# Reading a nanobody interface with a chain-length determining protein

The target was a chain-length determining protein, possibly just one domain of it. Its site combined helices and loops, with a mix of aromatic, aliphatic and charged side chains.

Target sequence: MNKEQIIADLNELFKQRKEFYAFFDAKIPKKEGLNIFDFEKLDDANLRDFHKLFHRYDYAIRKLLPRIYKAYDIDMDKDLSKDF

Starting binder, a 126-residue nanobody (VHH): QVQLVESGGGLVQPGGSLRLSCAASGFNFGLYAMNWVRQPPGKGLEWVSGISDSPYFATYADSVEGRFTIIRDNDKKMVYLQMTSLKTEDTAVYYCAKDWAHGPSSEDELEDLDSEGQGTQVTVSS

Backbone model:
Amino acid sequence: MNKEQIIADLNELFKQRKEFYAFFDAKIPKKEGLNIFDFEKLDDANLRDFHKLFHRYDYAIRKLLPRIYKAYDIDMDKDLSKDF
Amino acid sequence: QVQLVESGGGLVQPGGSLRLSCAASGFNFGLYAMNWVRQPPGKGLEWVSGISDSPYFATYADSVEGRFTIIRDNDKKMVYLQMTSLKTEDTAVYYCAKDWAHGPSSEDELEDLDSEGQGTQVTVSS
């Protein structure tokens, strides 16, 4: 697998991640005047738990990324899409 | 080159308020979670607060939750820490840090943060 294929796979991964956050953005209230989730206003314990689980999964993926970037000589700022 | 420039620190009495600013440049700011960490006198770094990339999800250390608010402005490439009800225990040098990946960090993940700036001194003393 070459560098260009890895970059394409990473861009798709981040596009899918953006779709998860779009789902949360549509359903989780925000603090007034800010683009910050307000879980105190969320009356859906299952959605709160799902967000926590997704955040932990997302963090686990994030810990792999520096190793991948190093292995394929990827510059996050230059090589990855800016439209996530 | 990556630059993070902290400002807004100062001397304040207990119960007072400060707003810290972090100006970022040299990287694709919108891709990164941003965090505040602090170093109290004679101690190691401790994580204070983090905020994800958009849409924003903010997290706080237990010791500051309810008193501090993290804010980011992607258009201006700025991160802020609004501090209220300050305590002597909040005395520290405060650094902003970019997360090498997406999403905010926590107290257990401090080693994953890149602190680049010189920090800003906050001193809470009567």

All structures and binding effects here came from computational prediction, not laboratory measurement. Numbering is sequential along each chain, not an antibody scheme. Each step applied script-chosen mutations to the current lead, the best binder so far, and was compared with it.

## CDR1 and CDR2

Step 1 was Y32R/S54T, in CDR1 and CDR2 respectively. The start could not be placed reliably on the target, so the old contacts were unknown. The computed verdict was strongly beneficial, and this became the current lead. Arg32 lay against target Met76 and formed a salt bridge with Asp77, while Thr54 met target Tyr21. Charge pairing and threonine's extra methyl may both have helped.

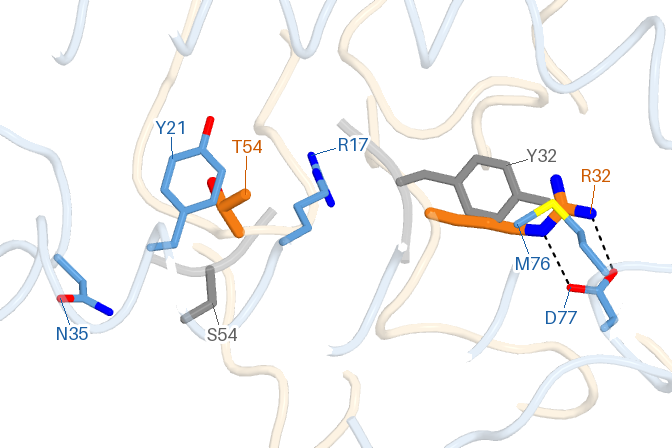
Y32R/S54T near target Tyr21, Met76 and Asp77, with old side chains in gray, new ones in orange and target residues in blue. Throughout, dashed lines are the polar contacts of just the one model drawn; a bond that most other predictions lack is treated as absent in the text.

Step 2, D53R, replaced a CDR2 aspartate that formed a salt bridge with target Arg17. The modelled interface was plausibly much less stable. No dependable pose emerged, probably because an attractive pair had become two repelling positive charges.

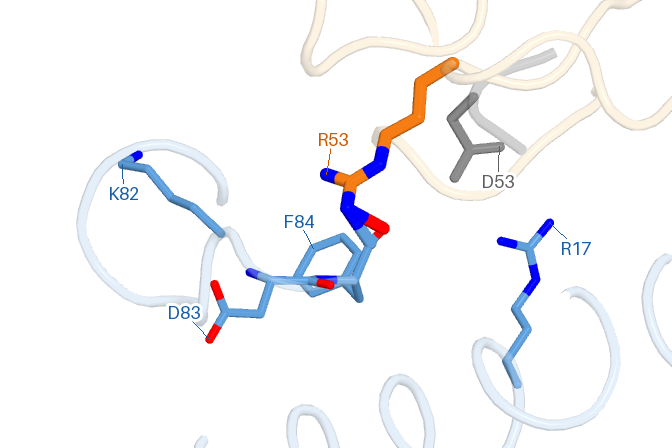
D53R beside target Arg17, Lys82, Asp83 and Phe84.

Step 3 was Y56F in CDR2. Tyr56 had contacted target Tyr21, Asp25, Lys30, Asn35 and Phe37, hydrogen bonding to Asp25 and, backbone to backbone, to Phe37. The mutation was predicted to weaken binding greatly. Phe56 retained only target Asn35, while binder Phe57 lost target Phe37 and binder Thr69 lost target Leu34. The hydroxyl likely helped seat the whole loop.

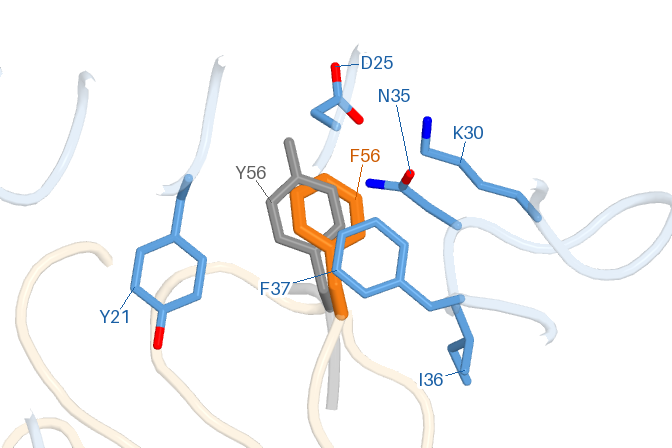
Y56F among target Tyr21, Asp25, Asn35 and Phe37.

## CDR3 and the neighboring loops

Step 4 was P55L/W100I. Pro55 had grazed target Asn35 and Ile36, and Trp100 in CDR3 had rested on target Pro66. The prediction was a large regression from the current lead. The binder no longer had a reliable placement. Losing the broad indole against proline was one possible cause, and altered CDR2 geometry another.

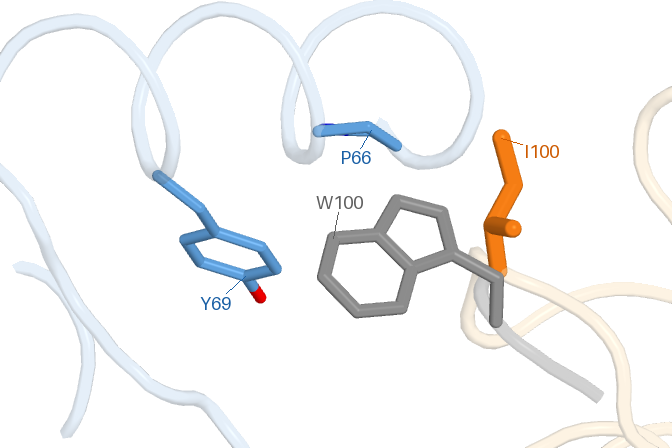
W100I near target Pro66 and Tyr69.

Step 5, N28Q/W100L, changed the same tryptophan along with CDR1's Asn28, which had hydrogen bonded to the backbone of target Met76 and Ser81 and contacted Asp77 and Lys82. The computed verdict was strongly detrimental. Gln28 bonded to target Asp77 but lost the Met76 and Ser81 bonds. Leu100 still reached target Pro66, although binder Leu31, Tyr56 and Phe57 each lost packing. The longer amide or the smaller hydrophobe could have been responsible.

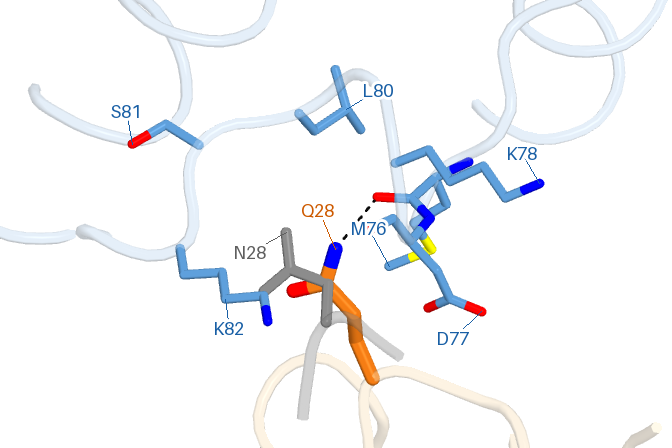
N28Q beside target Met76, Asp77, Ser81 and Lys82.

Step 6 was F27Q/R32K. Phe27 had leaned on target Asp77, the salt bridge partner of binder Arg32. In the model, the interface was plausibly far less stable, and its pose was too uncertain to read. Lysine kept the charge, so the trouble may have been losing arginine's flat guanidinium, the ring at 27, or both.

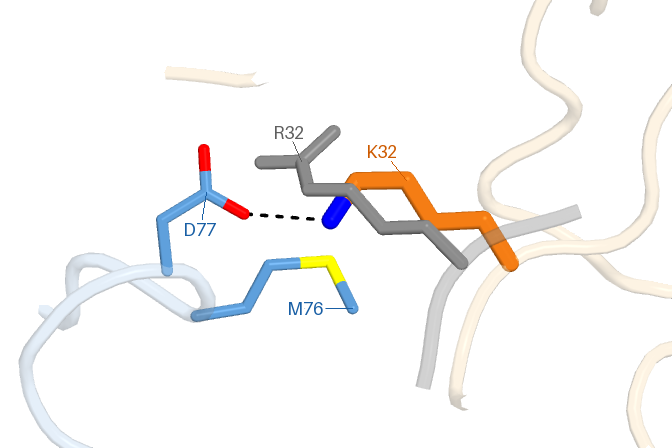
R32K near target Met76 and Asp77.

Step 7, H102I, replaced a CDR3 histidine nestled against target Phe14 and Leu65. It was predicted to weaken binding. Ile102 left those partners and only skimmed target Arg17, Tyr59 and Arg62. A flat, polar ring apparently fitted better than a branched hydrophobe, even with nonpolar neighbors.

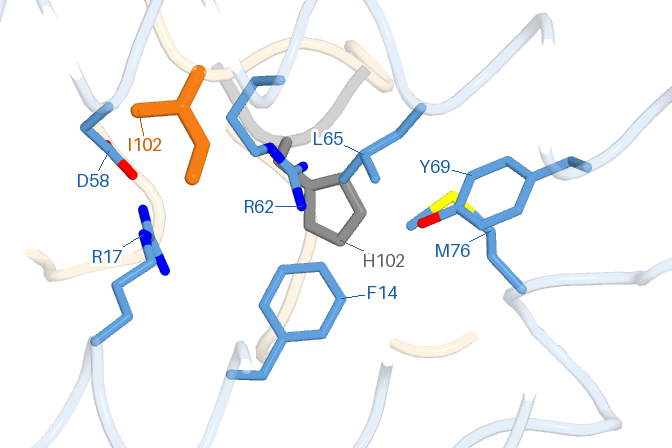
H102I among target Phe14, Arg17, Arg62 and Leu65.

## CDR1 and the target's C-terminal loop

Step 8 was L31F/R32N. Leu31 had sat among target Phe14, Leu80 and Phe84, while Arg32 engaged target Met76 and Asp77. This was a major predicted regression from the current lead, leaving no trustworthy pose. Phenylalanine may have crowded the hydrophobic cluster, and neutral asparagine could not supply a salt bridge.

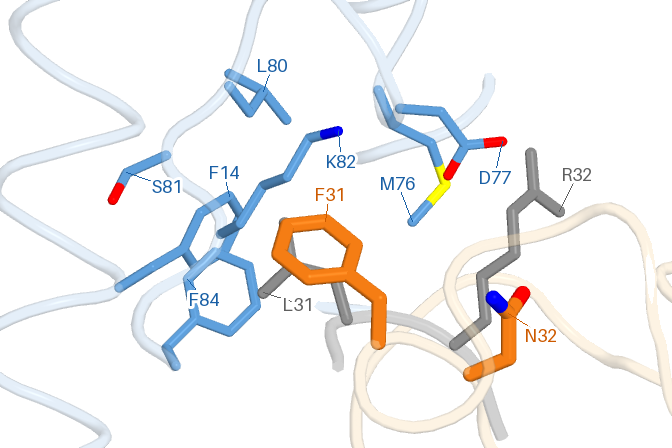
L31F/R32N with target Phe14, Met76, Asp77, Leu80 and Phe84.

Step 9, F27M/P55G, changed the ring against target Asp77 and the proline brushing target Asn35 and Ile36. The computed verdict was beneficial, and both mutations joined the current lead. Met27 and Gly55 touched those same partners only lightly, and binder Ile51 lost target Ile36, so the contacts did not explain the gain.

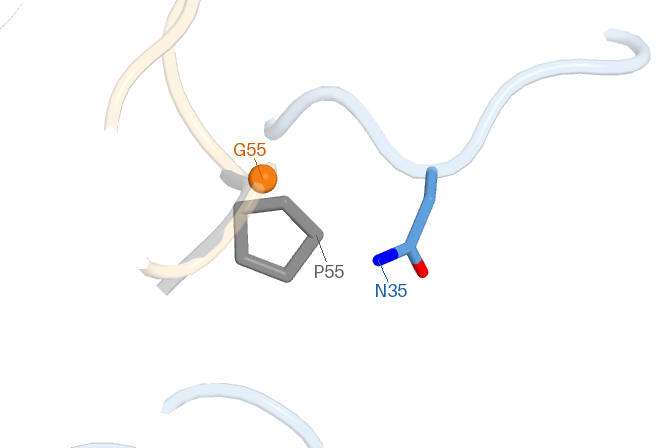
P55G next to target Asn35.

## Contacts across the three binder loops

Step 10 was Y56T/G103D. Tyr56 had held its network around target Asp25, while Gly103 scarcely reached target Arg62. The predicted interface was plausibly much less stable. Asp103 made a salt bridge with that arginine, but Thr56 kept only target Phe37, and binder Phe57 lost target Phe37, Phe39 and His51. The new charge pair seemingly could not offset the lost aromatic packing.

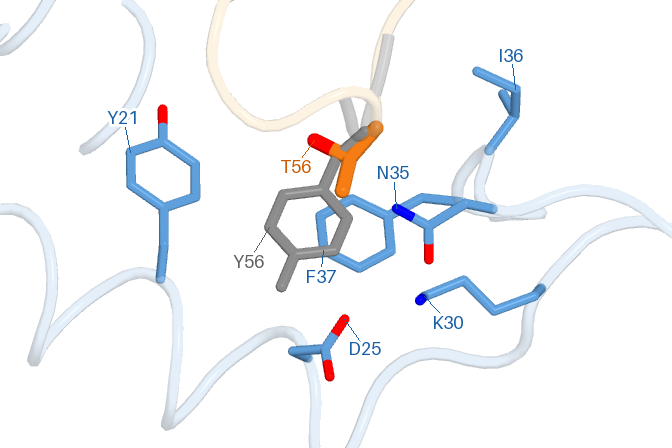
Y56T near target Tyr21, Asp25 and Phe37.

Step 11, Y56L/A101S, altered the same tyrosine and an alanine that had contacted target Met76. It was predicted to weaken binding sharply. Leu56 preserved the packing partners and backbone bond, but not the hydrogen bond to target Asp25. Ser101 shifted to target Arg62, and binder Asn28 lost its bond to target Met76. This fitted a role for the tyrosine hydroxyl, though the serine may also have cost something.

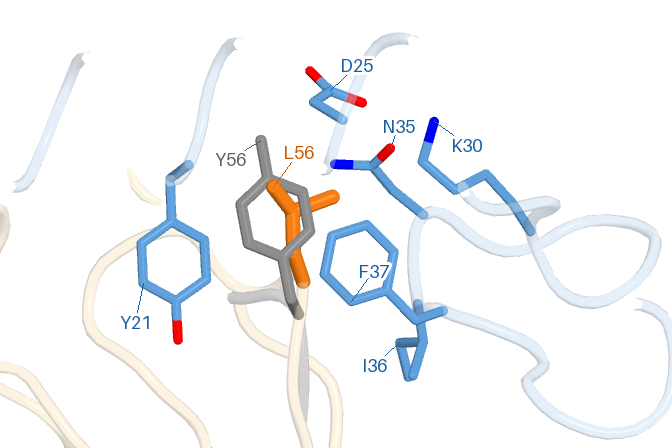
Y56L among target Tyr21, Asp25, Lys30 and Phe37.

Step 12 was N28W, at the asparagine bonded to the backbone of target Met76 and Ser81. The model showed a large regression from the current lead. Trp28 spread over target Leu80, Ser81, Lys82 and Phe84 without hydrogen bonding. Bulk was apparently a poor substitute for a short amide matched to exposed backbone.

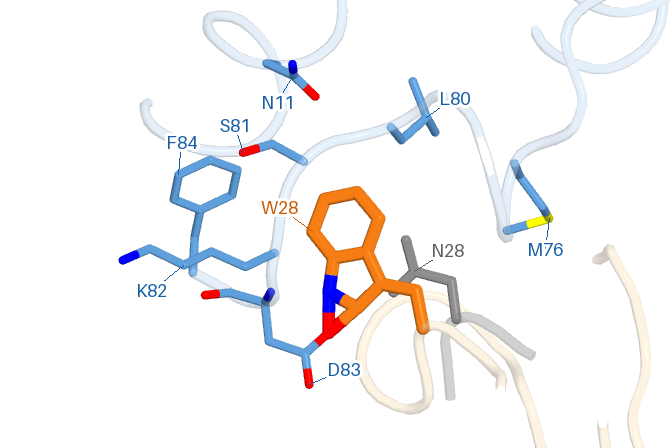
N28W with target Met76, Leu80, Ser81, Lys82 and Phe84.

Step 13 was Y56N/H102G, replacing the tyrosine at target Asp25 and the histidine then against target Phe14, Arg62 and Leu65. The computed verdict was detrimental. Asn56 hydrogen bonded to target Asn35 and Phe37 but missed Asp25, and Gly102 made only glancing contacts. Binder Asp53 and Asp99 gained salt bridges to target Lys18 and Arg62 respectively, perhaps cushioning the loss of both rings.

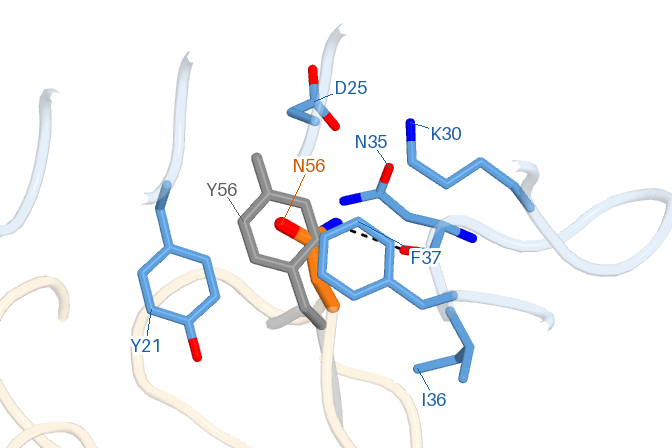
Y56N near target Asp25, Asn35 and Phe37.

Step 14 was A101V/E109D in CDR3. Ala101 had met target Met76, and Glu109 had just reached target Tyr59. The modelled interface was plausibly about as stable as before, and the current lead stayed. Val101 grazed target Tyr59 and Asp109 had no consistent partner, suggesting that neither original contact contributed much.

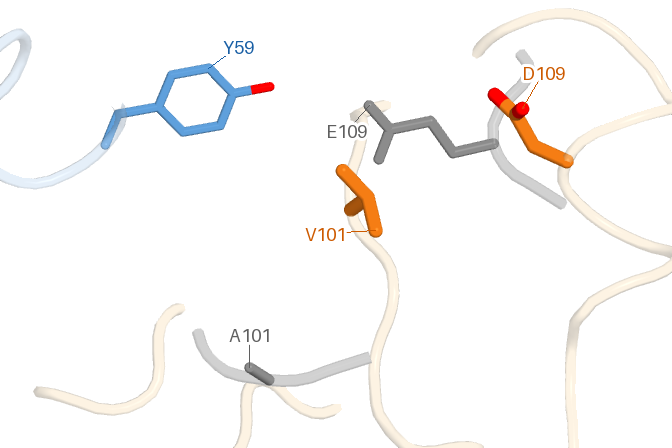
A101V/E109D near target Tyr59, with the old binder laid onto the new pose.

## CDR2 and the target's aromatic patch

Step 15, F57Y, changed a ring surrounded by target Tyr21, Phe37, Phe39, His51 and His55. It was predicted to strengthen binding and was carried into the current lead. Tyr57 kept all that packing and added hydrogen bonds to target Tyr21 and His51. The hydroxyl probably paid off because polar partners were already within reach of the ring.

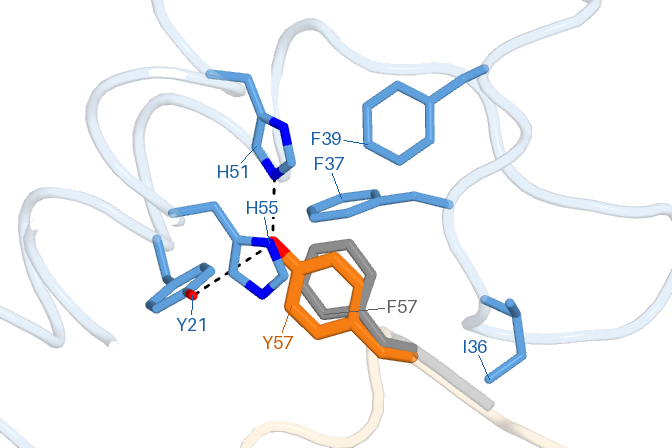
F57Y among target Tyr21, Phe37, Phe39, His51 and His55.

Step 16, Y56N/Y57F, replaced both tyrosines, which between them had hydrogen bonded to target Asp25, Tyr21 and His51. The prediction was a steep regression from the current lead. Asn56 again bonded to target Asn35 and Phe37, while Phe57 held only target Phe39, His51 and His55. Phe57 had reached more partners alongside Tyr56, so the adjacent rings likely supported each other.

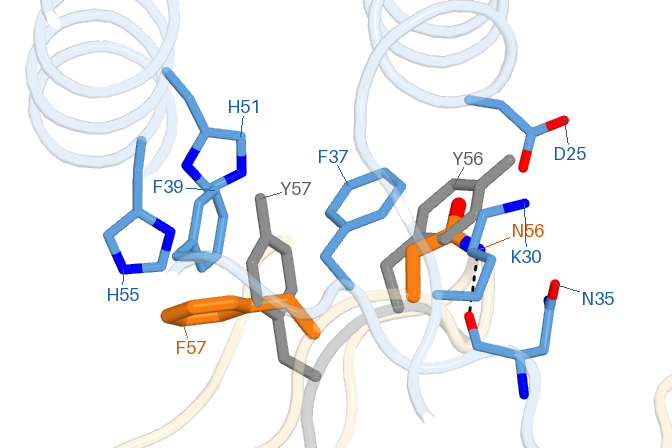
Y56N/Y57F with target Asp25, Asn35, Phe37 and His51.

Step 17 was G55P/Y57I. Gly55 had brushed target Asn35 and Ile36, and Tyr57 had occupied the aromatic patch. The computed verdict was strongly detrimental. Pro55 made the same faint contacts, but Ile57 retained only target His55, and CDR1 packing shifted too. Losing the ring and hydroxyl seemed the likelier cause, although proline's share was not isolated.

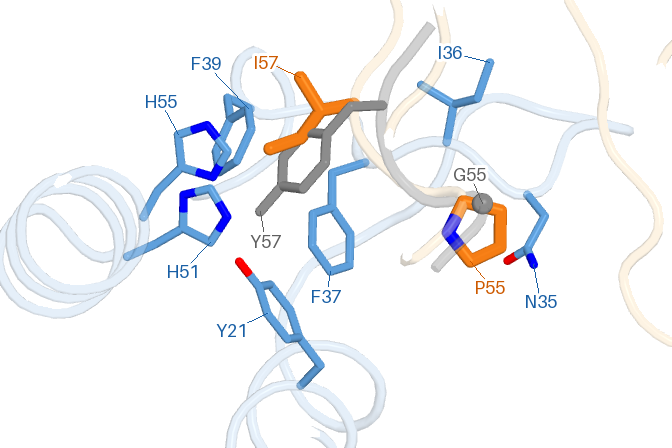
G55P/Y57I near target Tyr21, Asn35, Phe37 and His55.

Step 18 was M27V/D53E. Met27 had lightly touched target Asp77, and Asp53 had paired with target Arg17. The predicted interface was plausibly about as stable as before, so neither mutation was kept. Val27 and Glu53 preserved those interactions, though binder His102 lost a hydrogen bond to target Tyr69. Together with D53R, this suggested that charge mattered more than length at 53.

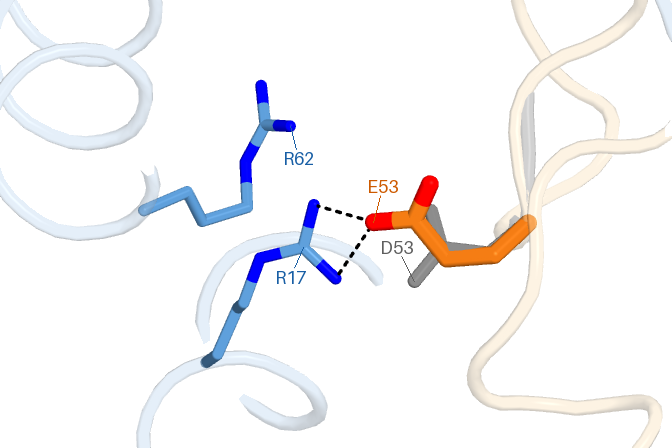
D53E beside target Arg17 and Arg62.

Step 19 was T54I/Y56R. Both old residues had contacted target Tyr21, with Tyr56 also bonded to target Asp25. The pair was predicted to weaken binding. Ile54 stayed on target Tyr21, while Arg56 formed a salt bridge with target Asp25 and held Asn35 and Phe37 but lost Tyr21 and Lys30. Engaging the acid was apparently insufficient without tyrosine's packing, though Ile54 may have contributed.

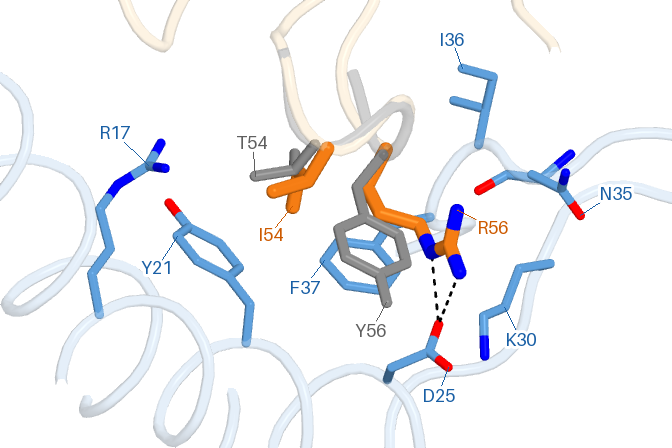
T54I/Y56R among target Tyr21, Asp25, Asn35 and Phe37.

## The interface as a whole

The best design in the series was the step 15 variant, carrying F27M/Y32R/S54T/P55G/F57Y. It had a confidently modelled interface and was predicted to bind far better than the start.

Its sequence: QVQLVESGGGLVQPGGSLRLSCAASGMNFGLRAMNWVRQPPGKGLEWVSGISDTGYYATYADSVEGRFTIIRDNDKKMVYLQMTSLKTEDTAVYYCAKDWAHGPSSEDELEDLDSEGQGTQVTVSS

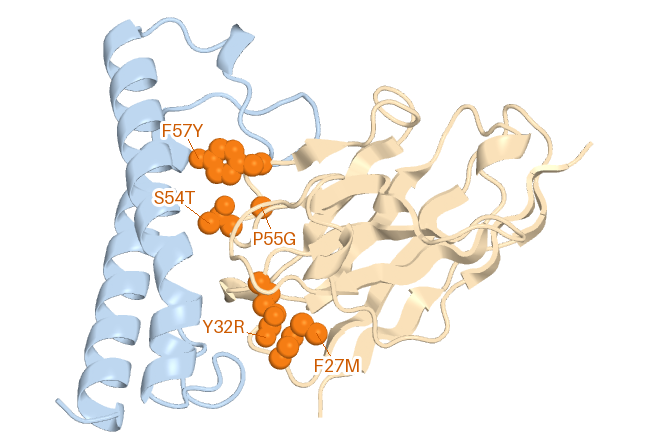
The whole final complex, with the target in pale blue, the binder in pale orange and side chains that differ from the start as orange spheres.

In CDR2, the predictions favored tyrosines at binder positions 56 and 57, combining aromatic packing with hydrogen bonds to target Asp25, Tyr21 and His51. They also favored an acid at 53, either Asp or Glu, facing target Arg17.

In CDR1, they favored Asn28 against the target's loop backbone, and in CDR3, His102 against target Phe14 and Leu65. Support for four other binder residues came only from paired mutations: Leu31 in the hydrophobic cluster, Arg32 at target Asp77, Thr54 on target Tyr21 and Trp100 on target Pro66. Binder Ala58, Thr69 and Ile71 covered target Ile36 and Leu34 but were never varied. Binder positions 27, 101 and 109 appeared to tolerate modest changes.

The predictions argued against a positive charge at 53, a bulky ring at 28, a branched hydrophobe at 102 and every tested replacement of either CDR2 tyrosine. Overall, they favored side chains that both fitted the surface and satisfied its polar groups, and new contacts elsewhere did not make up for losing the central ones.